The starting design was an antibody Fv modelled against a GYD domain-containing protein from Rhodospirillaceae.

Target sequence: MSKYVFIAKYSIDAIKGMISSPQDRKDAIGKLLSAAGMSMTDCFFSPSSARVVLIAEGPAKARDALVMMIMASGSFDLDSEVIDIVDSDEFIDCMKQAGQLVSAYKAAGQ

Starting Fv: VH: QVQLVQSGAEVKKPGASVKVSCKASGYNFTDGQIHWVRQAPGQGLEWMGWIRPAVGYTNYAQKFQGRVTMTRDTSISTAYMELSRLRSDDTAVYYCARELVDFSLSGFDVDVYWGQGTLVTVSS VL: DIQMTQSPSSLSASVGDRVTITCRASQSIFGLLNWYQQKPGKAPKLLIYAASKLQSGVPSRFSGSGSGTDFTLTISSLQPEDFATYYCQQTQTPRYTFGQGTKVEIK

Numbering is sequential along each chain. H: and L: mark heavy- and light-chain residues, and residues without a prefix belong to the target. Every structure and effect described here came from computation, and nothing was measured in a laboratory.

The Fv sat across a target helix, centred on Lys31. That lysine formed a salt bridge with H:Glu99 and hydrogen bonds with L:Thr91 and L:Tyr96, while H:Val101, H:Phe103, H:Phe108 and L:Leu32 packed around it. CDR-L1 lay against Lys26, Asp27 and Met40, and CDR-L3 ran from Ser34 to Met40. Each mutant was built on, and compared with, the best design so far, called the template.

## Mutant 1: H:Arg52

Changing H:Arg52 to Met was predicted to strengthen binding. In CDR-H2, the arginine had hydrogen-bonded to the backbone of Ala35, whereas methionine rested against Ala36. H:Gln33 took over the Ala35 bond, H:Trp50 met Gly37 and H:Tyr57 reached Lys61, although L:Thr93 lost its backbone bond to Ser34. An uncharged, flexible side chain probably suited this alanine-rich helix end better. This mutant became the template.

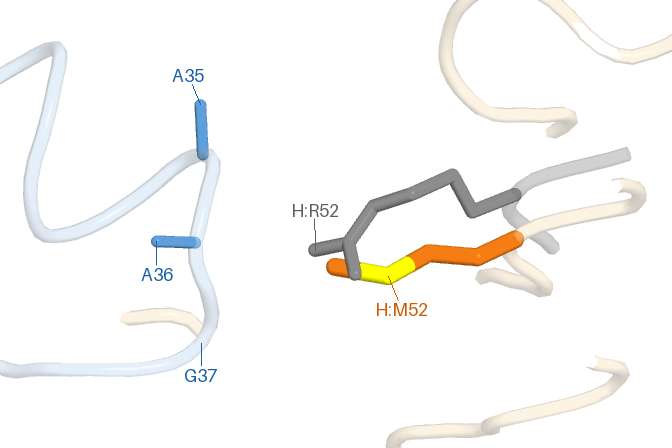
H:Arg52 to Met beside Ala35, Ala36 and Gly37, with the old side chain gray, the new one orange and target residues blue. In every panel, a dashed line is a polar contact in that particular model; the text follows the consensus of the predictions, so the two can differ.

## Mutant 2: L:Phe30

With L:Phe30 to Tyr, predicted affinity was lower. The CDR-L1 ring still lay against Lys26 and Met40 and added hydrogen bonds to the backbone of Met40 and Thr41, but H:Tyr57 lost touch with Lys61. The new bonds may not have repaid the cost of taking a hydroxyl out of water. The template kept phenylalanine.

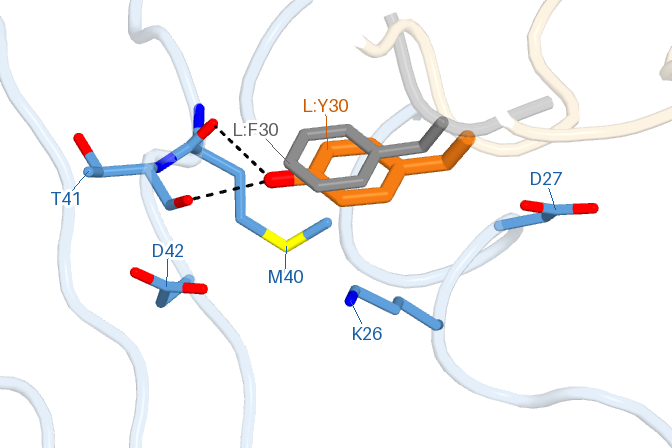
L:Phe30 to Tyr, with Lys26, Met40 and Thr41.

## Mutant 3: H:Phe103

The calculation strongly disfavored H:Phe103 to Glu. This CDR-H3 ring had covered Lys31 and Leu32, and the mutant could not be placed reliably on the target. A carboxylate near a lysine can look attractive, but this position probably needed a nonpolar surface against the leucine and the lysine's hydrocarbon stem.

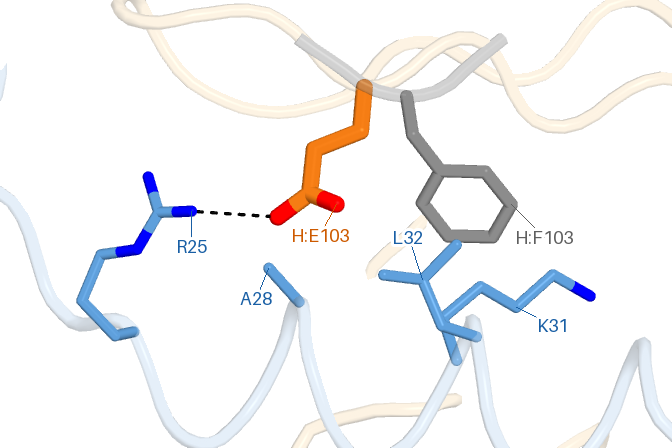
H:Phe103 to Glu, near Ala28, Lys31 and Leu32.

## Mutant 4: L:Leu32

Substituting L:Leu32 to Gln was predicted to destabilize the complex severely. Leucine had fitted against Asp27, Gly30 and Lys31, and no dependable binding arrangement emerged without it. Glycine leaves a shallow hollow on a helix, which a compact hydrophobic group likely filled better than a polar amide could.

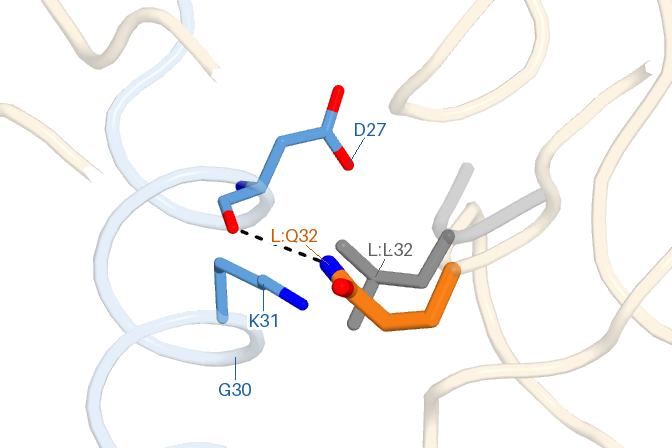
L:Leu32 to Gln, facing Asp27, Gly30 and Lys31.

## Mutant 5: H:Phe103 and L:Tyr96

The modelled interaction got far weaker with H:Phe103 to Met and L:Tyr96 to Lys. The pair removed a ring lying on Lys31 and Leu32 and a hydrogen bond to Lys31, leaving the docking uncertain. A new positive charge beside the target's lysine could have been repulsive, but neither substitution was tested alone.

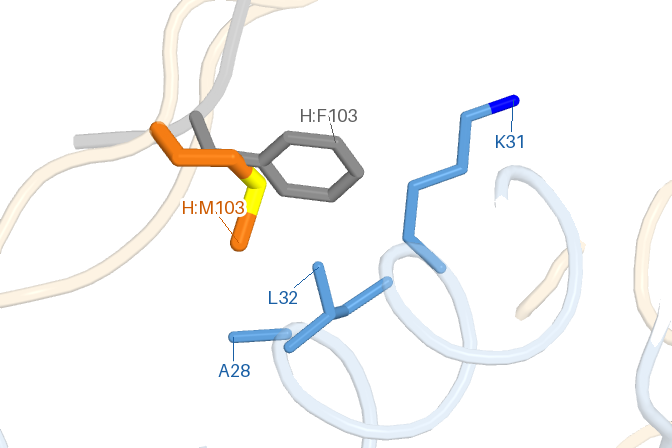
H:Phe103 to Met, with Ala28, Lys31 and Leu32.

## Mutant 6: H:Glu99 and H:Leu105

Together, H:Glu99 to Met and H:Leu105 to Phe lowered predicted affinity sharply. In the template, the glutamate paired with Lys31 and the leucine's backbone bonded to Arg25. The mutant's position was unresolved. Losing the salt bridge was a plausible cause, though the bulkier ring in CDR-H3 could also have contributed.

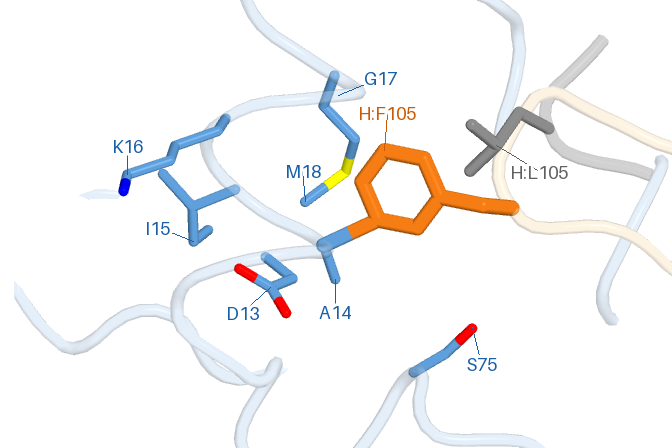
H:Leu105 to Phe, near Ala14, Met18 and Ser75.

## Mutant 7: H:Glu99 and L:Gly31

Combining H:Glu99 to Ile with L:Gly31 to Gln was predicted to weaken binding greatly. This again removed the charge partner of Lys31, and it added a side chain where the glycine backbone had bonded to Asp27. With no trustworthy model of the complex, the two effects could not be separated.

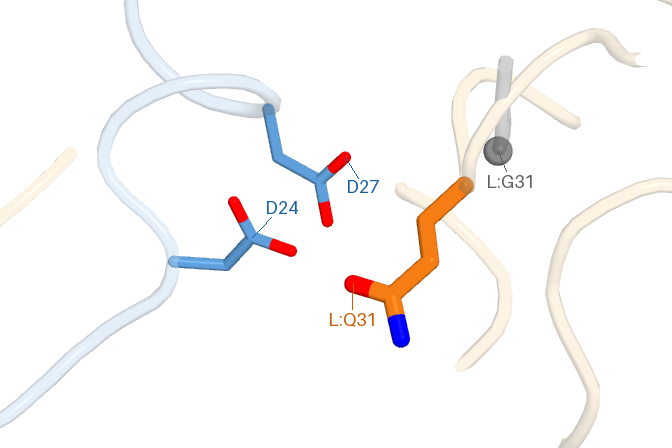
L:Gly31 to Gln, beside Asp24 and Asp27.

## Mutant 8: H:Gln33 and L:Gly31

H:Gln33 to Tyr with L:Gly31 to Asn was heavily disfavored by the calculation. The original residues had hydrogen-bonded to Ala35 and Asp27 respectively, and the mutant found no convincing placement. Both replacements were larger, so crowding at either site might have been responsible.

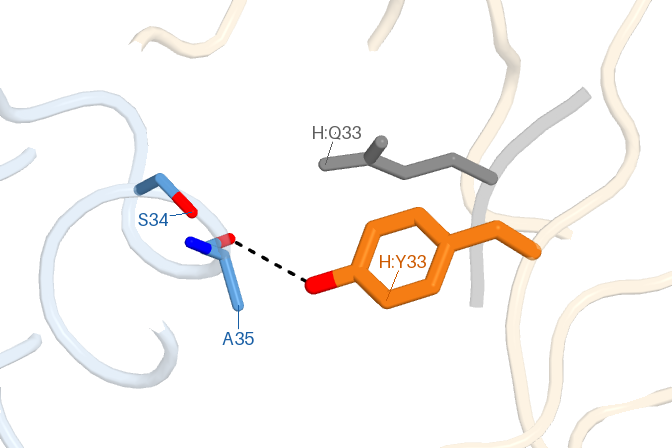
H:Gln33 to Tyr, next to Ser34 and Ala35.

## Mutant 9: L:Leu32

Predicted affinity was much lower for L:Leu32 to Phe. The leucine's fit against Asp27, Gly30 and Lys31 gave way to an uncertain complex. Since glutamine had also fared badly, the site seemed to demand leucine's size and shape as well as its nonpolar character.

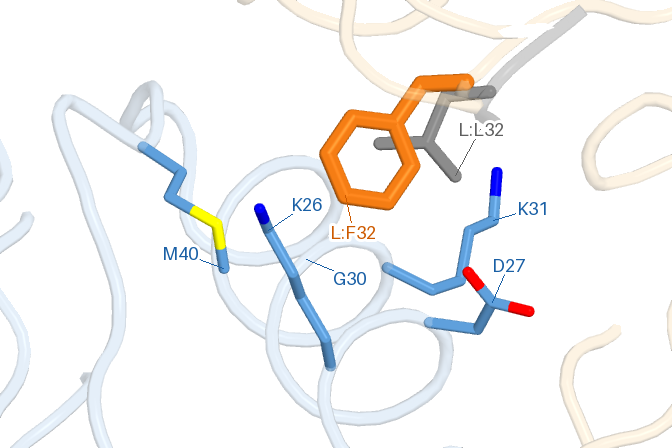
L:Leu32 to Phe, with Asp27, Gly30 and Lys31.

## Mutant 10: L:Gly31

On its own, L:Gly31 to Leu was predicted to destabilize the complex markedly. Leucine touched Asp27, but the backbone hydrogen bond to that residue disappeared. Glycine probably allowed the loop an approach that side chains obstructed, which would also fit the paired mutants carrying glutamine or asparagine here.

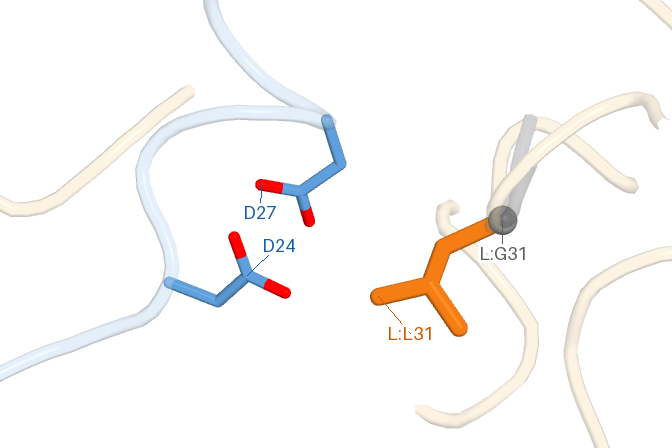
L:Gly31 to Leu, beside Asp24 and Asp27.

## Mutant 11: L:Phe30

L:Phe30 to Asn made the modelled interaction weaker. Asparagine touched and hydrogen-bonded to Lys26 but no longer reached Met40, while L:Pro94 gained contact with Ser34. As with tyrosine, added hydrogen bonding brought no advantage, suggesting that this patch preferred a plain hydrophobic ring.

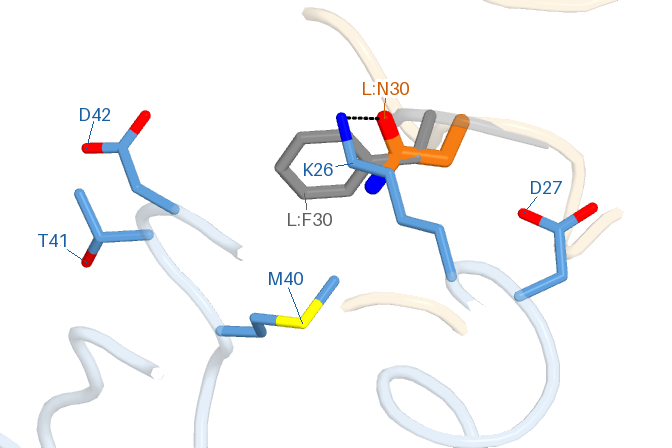
L:Phe30 to Asn, with Lys26 and Met40.

## Mutant 12: L:Phe30 and L:Pro94

Binding was predicted to weaken drastically with L:Phe30 to Thr and L:Pro94 to Leu. Phenylalanine had spanned Lys26 and Met40, and proline had nestled against Gly37 and Met38. The mutant's contacts could not be assigned reliably. Lost ring packing, a less rigid CDR-L3, or both might explain the drop, and the template again stayed unchanged.

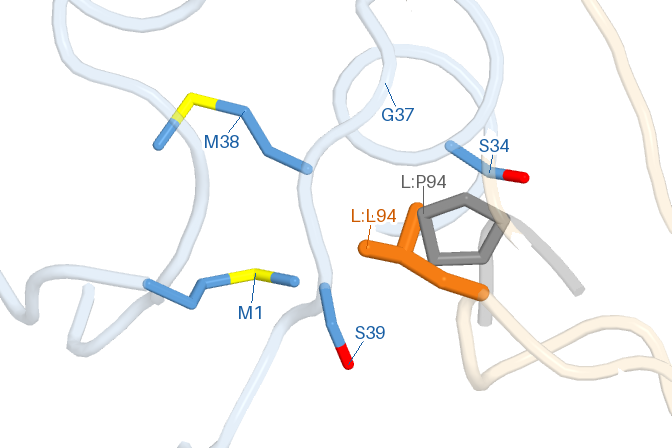
L:Pro94 to Leu, near Gly37, Met38 and Ser39.

## Mutant 13: H:Tyr57 and H:Gly107

The calculation favored H:Tyr57 to Trp combined with H:Gly107 to Ser. Tryptophan kept tyrosine's contact with Lys61, serine grazed Gln23 as well as Ala28, and H:Leu105 gained packing against Met18. A broader ring in CDR-H2 or a steadier CDR-H3 could have helped, but neither was isolated. Both substitutions entered the template.

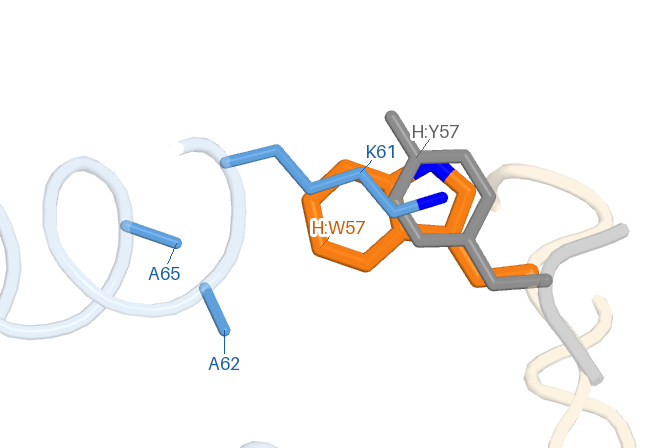
H:Tyr57 to Trp, with Lys61, Ala62 and Ala65.

## Mutant 14: H:Val110 and L:Gln92

H:Val110 to Asp together with L:Gln92 to Lys was predicted to stabilize the complex. Valine had made no lasting target contact, whereas aspartate joined H:Glu99 in pairing with Lys31. The new lysine preserved the hydrogen bond to the Met40 backbone. Nearby, L:Thr93 packed against and bonded to Ser39, and L:Tyr96 bonded to Ser34. The added salt bridge was an appealing explanation, but its share could not be separated from the CDR-L3 changes. Both substitutions were kept.

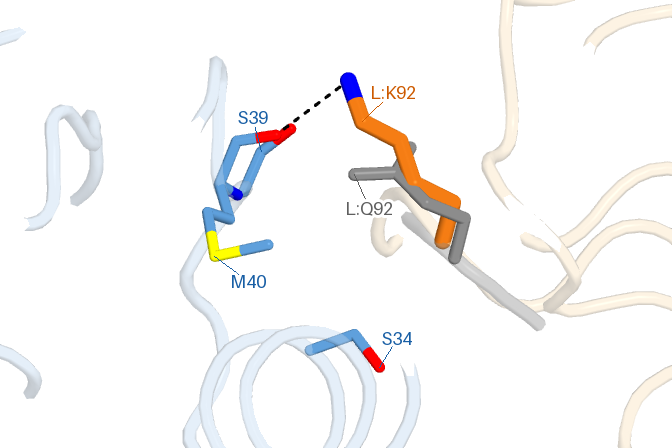
L:Gln92 to Lys, alongside Ser34, Ser39 and Met40.

## The resulting design

Mutant 14 was the best overall, with a confidently modelled interface and much higher predicted affinity than the start. It carried H:Met52, H:Trp57, H:Ser107, H:Asp110 and L:Lys92.

Final Fv: VH: QVQLVQSGAEVKKPGASVKVSCKASGYNFTDGQIHWVRQAPGQGLEWMGWIMPAVGWTNYAQKFQGRVTMTRDTSISTAYMELSRLRSDDTAVYYCARELVDFSLSSFDDDVYWGQGTLVTVSS VL: DIQMTQSPSSLSASVGDRVTITCRASQSIFGLLNWYQQKPGKAPKLLIYAASKLQSGVPSRFSGSGSGTDFTLTISSLQPEDFATYYCQQTKTPRYTFGQGTKVEIK

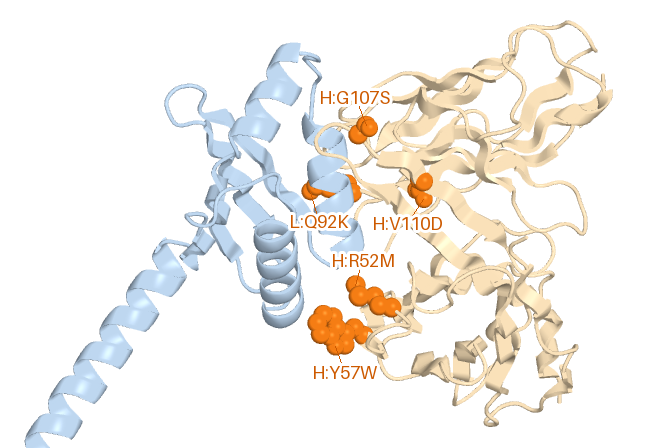
The whole final complex, with the target pale blue, the binder pale orange and side chains that differ from the start as orange spheres.

## What the predictions favored

The favored interface centred on Lys31, with the acids H:Glu99 and H:Asp110 meeting its charge and H:Val101, H:Phe103, H:Phe108 and L:Leu32 surrounding it with nonpolar surface. CDR-L1 did best with an unmodified phenyl ring at L:30, glycine at L:31 and leucine at L:32.

Further out, the predictions preferred methionine to arginine at H:52, against Ala36. The best design also laid H:Trp57 over Lys61 and Ala65 and H:Leu105 against Tyr10, Ala14 and Met18. Its H:Gln33 and L:Lys92 hydrogen-bonded to the target backbone, though L:Lys92 and H:Trp57, like H:Asp110, were introduced only in pairs.

The calculations argued against polar replacements for H:Phe103, L:Phe30 or L:Leu32, and against extra bulk at L:31 or L:32. Removing H:Glu99 also looked risky, although it was only tried alongside other substitutions.